Mutating a minibinder against a bacterial TusA family sulfurtransferase

The binder covers a patch of helices and an adjoining loop on its target, a bacterial sulfurtransferase of the TusA family. Nonpolar side chains make up much of this surface, with charged ones among them. All structures and binding outcomes here are computed from models of the complex, not measured.

Target sequence: MTASDVKENVILVDCINQNCPMPLVNTRATIMKSKKGDIIKVIGTHPQSFEEIPMALDAMGKKIIEKRQEGNKWYIVFEV

Starting binder, 80 residues: SDDEDDDDIEFDRILVRTIYRWAEEVAEKAKNGGLSPEEIEELKYVVEILEEWLEEIKAGGELIRVIRLLYDILKEILDD

Predicted structure:
């Protein structure tokens, strides 16, 4: 499943203008409500979270589908 | 069974470390001038997430003890 195909079925986590620890907290909360195989897209602006969230996901063995930084905004798409 | 989101423990270790560092900052701010309304709302949300997290995590050990300690610390700050 690709990010372009799952936009209508992607769970969005809006962390724009949130600072540490809120993007990571919101991501964990969303994982709690999701099912294995769900696709989550986290968007944000906090630079440190753009490093922390992928590290946490990699440590868990979660599949990061895409991550991208566009100016001061970033997004991370992963499978639960 | 043991399908309690088996890889979430590794995410939870990174998240706990992140919340712990933030909790140190929150405690210092509370002592030095108090928390802003926005910081208080963030604190409330984190406390709620920790409470739900403690209900979801059924395995014992060091992680759950650290999570409970963080919950107790942050709840005391919030109650002030």
């Amino acid at each position: 499943m690709t990010a372009s195909d799952v936009k209508e079925n992607v769970i969005l986590v809006d962390c724009i203008n949130q600072n540490c620890p809120m993007p990571l907290v919101n991501t964990r909360a969303t994982i709690m409500k999701s099912k294995k195989g769900d696709i989550i897209k986290v968007i944000g602006t906090h630079p440190q979270s753009f490093e922390e969230i992928p590290m946490a996901l990699d440590a868990m063995g979660k599949k990061i589908i895409e991550k991208r930084q566009e100016g001061n905004k970033w997004y991370i798409v992963f499978e639960v | 069974s043991d399908d309690e989101d088996d890889d979430d423990i590794e995410f939870d270790r990174i998240l706990v470390r992140t919340i712990y560092r933030w909790a140190e900052e929150v405690a210092e701010k509370a002592k030095n001038g108090g928390l802003s309304p926005e910081e208080i709302e963030e604190l409330k949300y984190v406390v709620e997430i920790l409470e739900e997290w403690l209900e979801e995590i059924k395995a014992g050990g060091e992680l759950i003890r650290v999570i409970r300690l963080l919950y107790d610390i942050l709840k005391e700050i919030l109650d002030d």

Target residues are always marked as such; all others are the binder's. Each mutant is built on, and compared with, the best design so far, called the incumbent.

D8 grazes target M60, and T18 rests on target P21 and L24. How does D8M+T18I affect complex formation? Prediction: it is strongly favoured, and both mutations are kept. M8 lies against target R28, I31 and M32, and I18 against target P21 and E52. Together they probably bury more nonpolar surface.

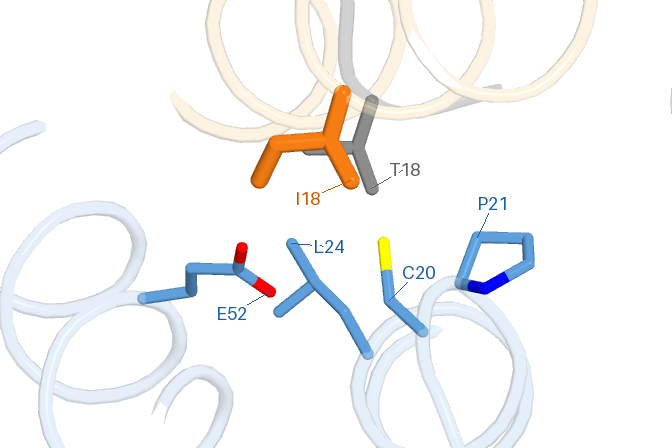
T18I beside target C20, P21, L24 and E52, with the old side chain gray, the new one orange and target residues blue. In every panel, a dashed line is a polar contact in that particular model; a bond that most other predictions lack is treated as absent in the text.

F11 sits among target L24, R28, I31, A56 and M60, while I14 covers target M55, A56 and A59. Is binding increased, decreased or unchanged by F11R+I14R? Prediction: greatly decreased. The mutant cannot be placed reliably on the target, plausibly because charged side chains are costly to bury in so hydrophobic a patch.

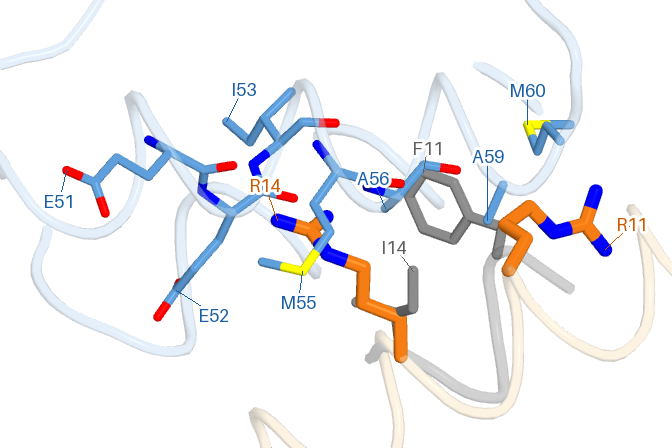
F11R+I14R laid onto the incumbent's pose, near target E52, M55, A56, A59 and M60.

E10 touches target A59, E38 has no lasting contact, and V46 skims target P21 and M22. Does E10R+E38Q+V46L leave binding intact? Prediction: yes, and improves it, making this the incumbent. L46 settles onto target P21 and M22, R10 stays on target A59, and Q38 brushes target N17. Leucine's longer reach may help, as may the reduced negative charge.

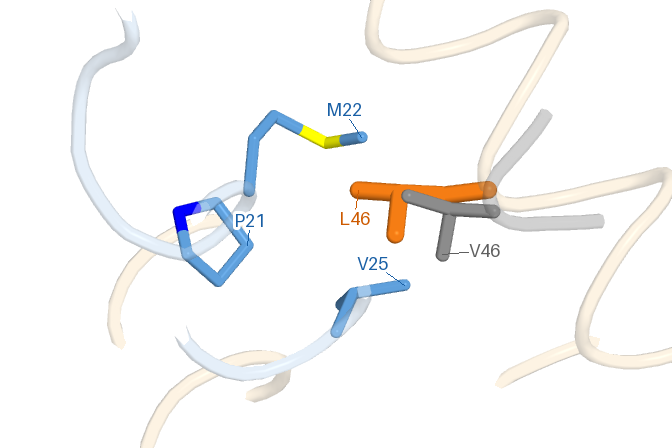
V46L beside target P21, M22 and V25.

D7 leans on target M60, while Y71, in the third helix, lies outside the interface. How does D7G+Y71R compare with the incumbent? Prediction: it probably outperforms it, and takes its place. G7 hardly meets the target and R71 stays clear, but R10 gains a hydrogen bond to the backbone of target A59. Removing an acid from beside methionine may contribute.

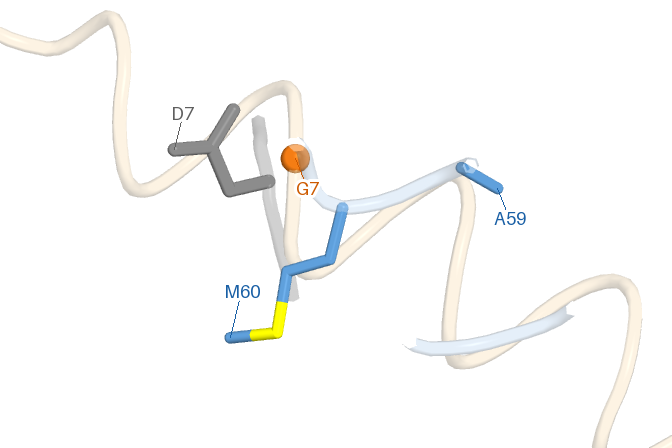
D7G beside target A59 and M60.

I19 contacts target P21 and V25, and I49 just reaches target V25 and A29. Does I19V+I49F make a weaker binder? Prediction: yes, weaker. V19 retains only target P21. F49 presses on target V25 and A29, while nearby W53 trades target V25 and R28 for target M32, suggesting that the new ring displaces it.

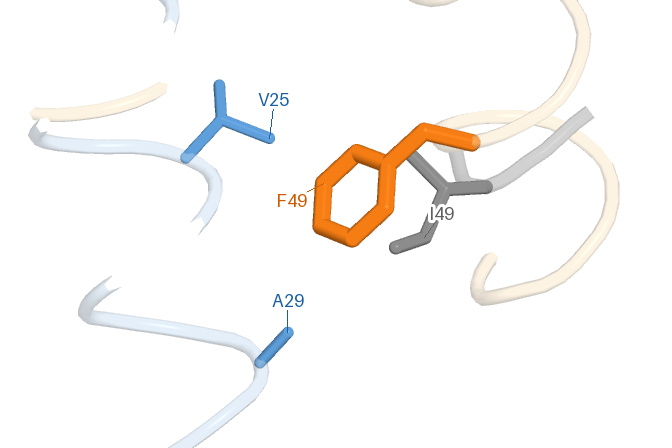
I49F beside target V25 and A29.

Q38 now hydrogen-bonds to the backbone of target N17, and E42 lies on target M22. What is the likely effect of Q38N+E42V? Prediction: a gain in binding, so both carry forward. N38 lets go of the target, while V42 stays on target M22. Valine plausibly suits that nonpolar neighbour better than glutamate does, though its effect is not isolated.

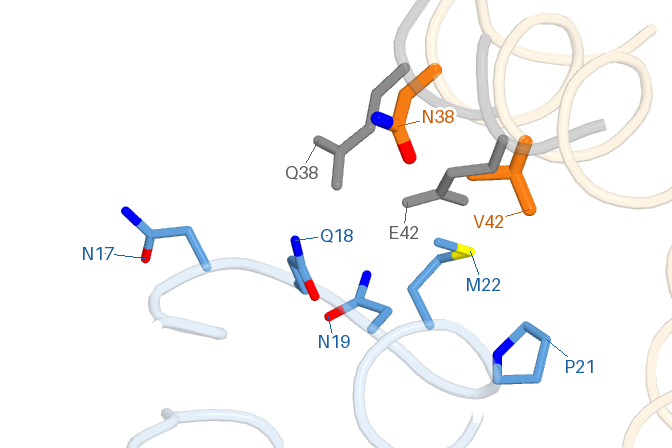
Q38N+E42V near target N17, Q18, N19, P21 and M22.

E24 has no regular partner on the target, and I49 grazes target V25. What does E24R+I49F do to complex formation? Prediction: it is strongly disfavoured. Neither new side chain holds a contact. W53 leaves target V25 and A29, and E56 loses its salt bridge to target R28. The bulky ring may again disturb the second helix's fit.

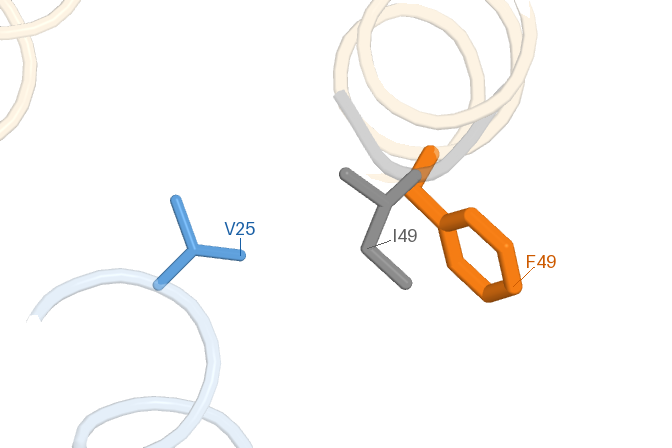
I49F near target V25.

R10 hydrogen-bonds to target A59, L46 rests on target P21, and E56 pairs with target R28. Does R10E+L46H+E56D increase binding, decrease it or leave it unchanged? Prediction: a large decrease. E10 loses the hydrogen bond and D56 the salt bridge. H46 bonds to the backbone of target N19 and meets target M22, which V42 and Y45 abandon. The new bond apparently cannot offset the combined losses.

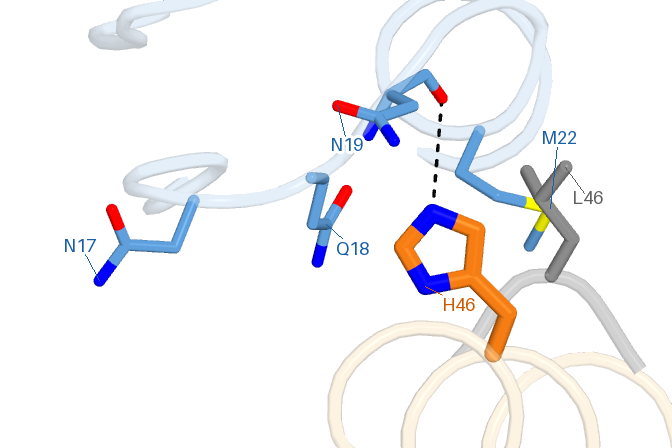
L46H near target N17, Q18, N19 and M22, with the incumbent laid onto the mutant's pose.

G7 skims target A59 and M60, and F11 nestles among target L24, R28, I31, A56 and M60. Does binding survive G7L+F11L intact? Prediction: no, it is severely impaired. L7 reaches target M60, but L11 misses target L24 and I31. Leucine may underfill the phenylalanine's site, and bulk at position 7 may also cost something.

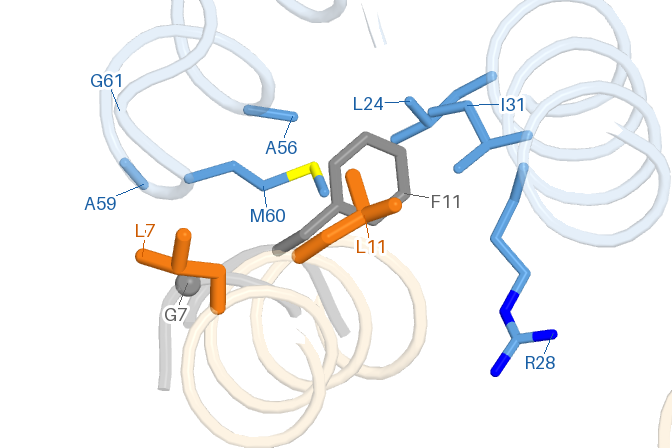
G7L+F11L among target L24, R28, I31, A56, A59 and M60.

Neither Y20 nor V66 consistently touches the target. How does Y20L+V66S fare against the incumbent? Prediction: it probably matches it, and is not adopted. Contacts shift elsewhere, but both new residues remain off the interface, which likely explains the tolerance.

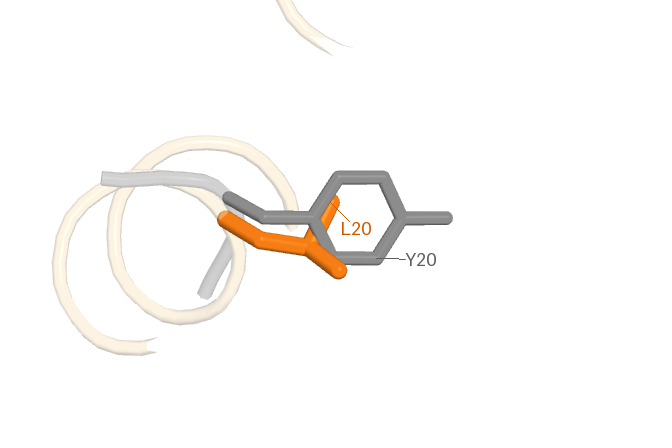
Y20L, with no target residue near enough to draw.

N38 is free of the target, and I49 lightly touches target V25. Does N38Q+I49F weaken binding? Prediction: yes, greatly. Q38 finds no partner, and F49 sits on target V25 as W53 loses target V25 and A29. This again suggests that phenylalanine interferes with the tryptophan.

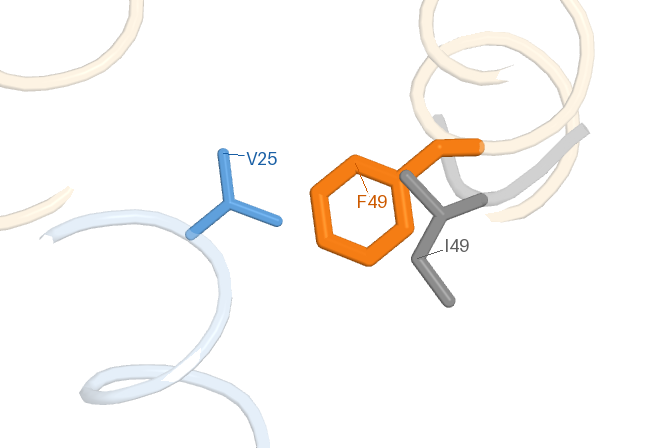
I49F beside target V25.

D6 makes no stable contact, whereas W22 lies against target P21 and hydrogen-bonds to the backbone of target C20. What is D6P+W22A likely to do? Prediction: cause a large loss in binding. A22 scarcely reaches either residue. Losing the indole's broad face and hydrogen-bond donor is a likely cause, though proline could also strain the first helix.

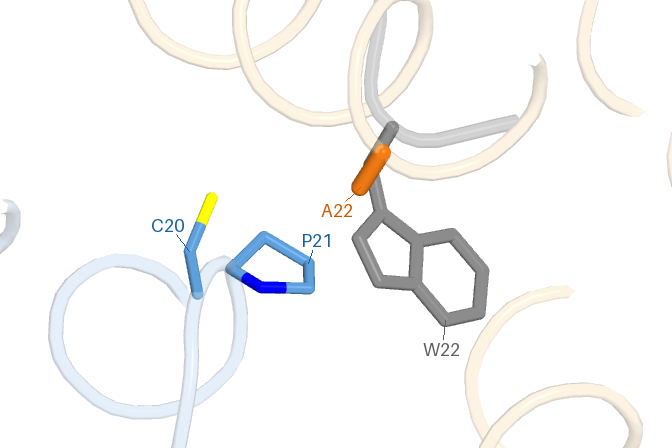
W22A beside target C20 and P21.

F11 occupies the site around target L24, I31 and M60, and I18 touches target E52. How does complex formation respond to F11V+I18W? Prediction: it is heavily disfavoured. V11 contacts only target A59 and M60, and R10 slips off target A59. W18 reaches target L24 and E52, but may be too bulky or simply unable to make up for the missing ring.

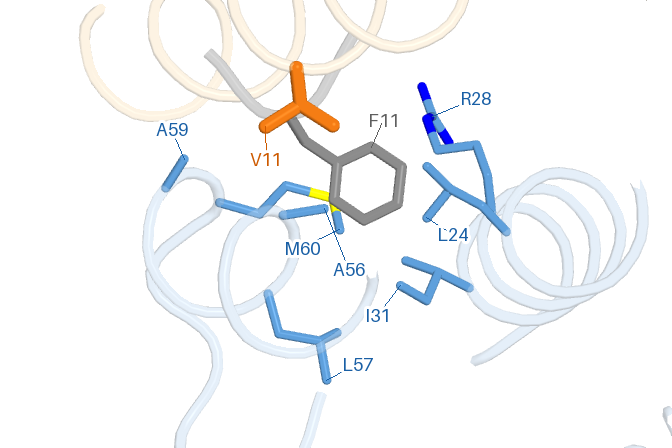
F11V among target L24, R28, I31, A56, A59 and M60.

I14 covers target M55 and A56, and I49 brushes target V25. Is binding higher, lower or unchanged with I14V+I49F? Prediction: much lower. V14 keeps the same partners, while F49 takes up target V25 and W53 again loses target V25 and A29. The pattern implicates F49, without clearing the smaller valine.

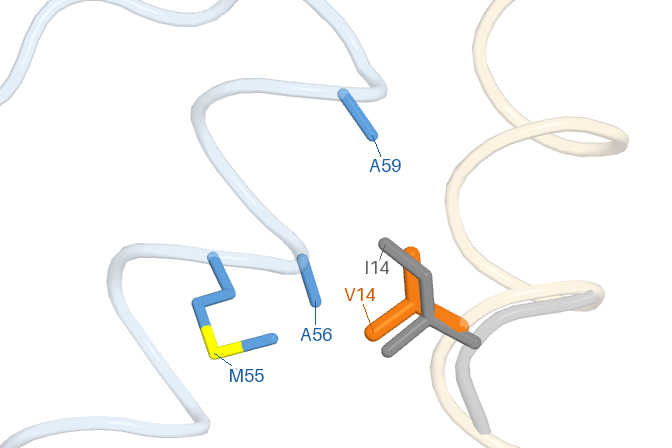
I14V beside target M55, A56 and A59.

I14 rests on target M55 and A56, and L15 on target L24, V25 and R28. Does I14T+L15T preserve binding? Prediction: no, it impairs it sharply. T14 keeps its neighbours, but T15 holds only target L24. Threonine is probably too short and polar for this central stretch.

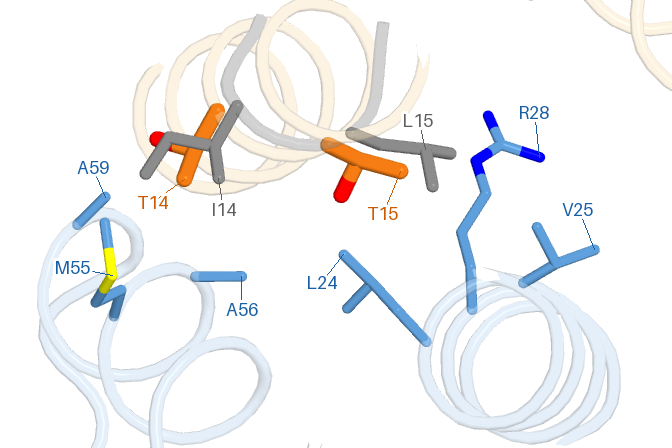
I14T+L15T among target L24, V25, R28, M55, A56 and A59.

W22 engages target C20 and P21, and E56 forms a salt bridge with target R28. How does W22A+E56D measure up to the incumbent? Prediction: it probably underperforms it by a wide margin. A22 makes only glancing contact, and D56 has no lasting partner. A second loss involving W22A, now without the proline, points toward the tryptophan.

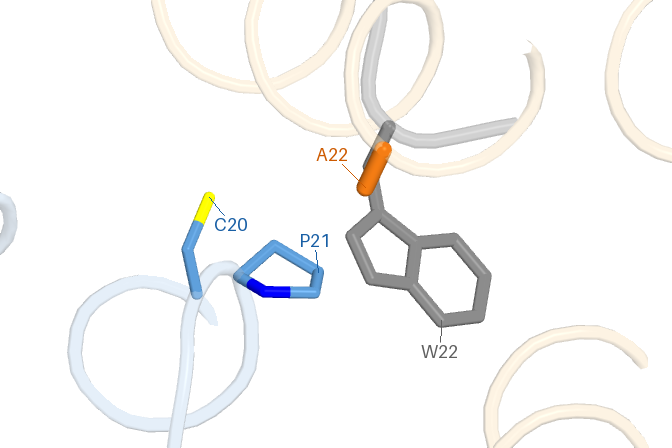
W22A next to target C20 and P21.

N38 has no settled contact, and E56 pairs with target R28. Does N38Q+E56D make a weaker binder? Prediction: no, binding is about the same, and the incumbent stays. Q38 grazes target N17, and D56 gives up the salt bridge while touching target M32. That bridge seems dispensable, so the earlier losses involving either mutation more likely stem from their companions.

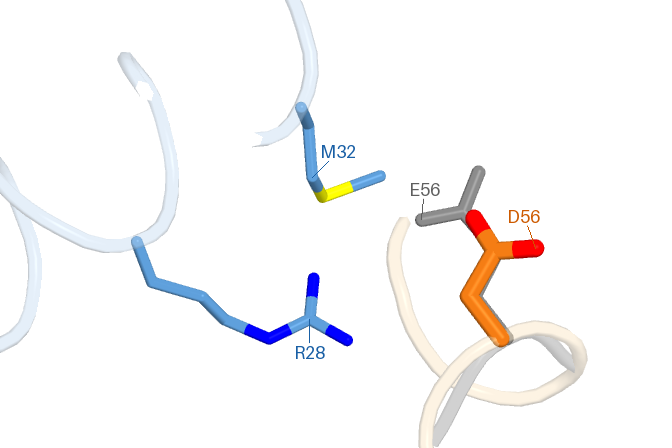
E56D near target R28 and M32.

The best design overall carries D7G+D8M+E10R+T18I+E38N+E42V+V46L+Y71R. It is predicted to bind far better than the start, with a confidently modelled interface.

Final binder: SDDEDDGMIRFDRILVRIIYRWAEEVAEKAKNGGLSPNEIEVLKYLVEILEEWLEEIKAGGELIRVIRLLRDILKEILDD

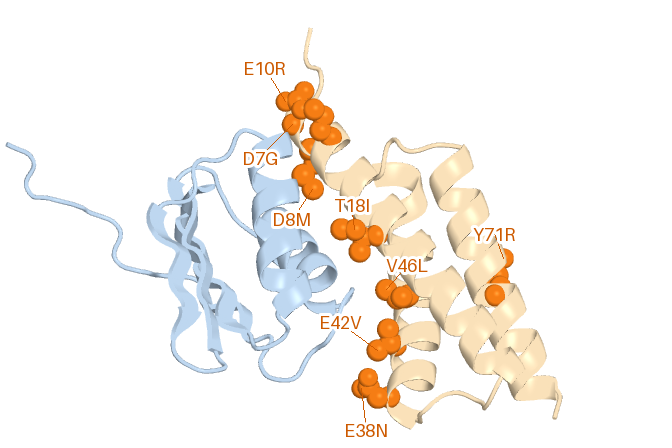
The final complex, with the target pale blue, the binder pale orange and side chains that differ from the start as orange spheres.

The predictions favour a hydrophobic stripe along the binder's first helix: phenylalanine at 11 among target L24, R28, I31, A56 and M60, with sizeable aliphatic residues at 14 and 15. Methionine at 8 and isoleucine at 18, which help as a pair, extend the stripe. Toward its ends, R10 and W22 hydrogen-bond to the backbone of target A59 and C20 respectively, while D12 pairs with target R28.

On the second helix, they favour nonpolar residues at 42 and 46 over target M22 and P21, and room for W53 on target V25, R28 and A29, although W53 itself is never mutated. The E56 salt bridge and the side chain at 38 appear to matter less.

The changes to avoid are arginine or smaller side chains at 11 and 14, threonine at 15, loss of the tryptophan at 22, and phenylalanine at 49. Every mutant combines mutations, so each of these single-position preferences remains an inference.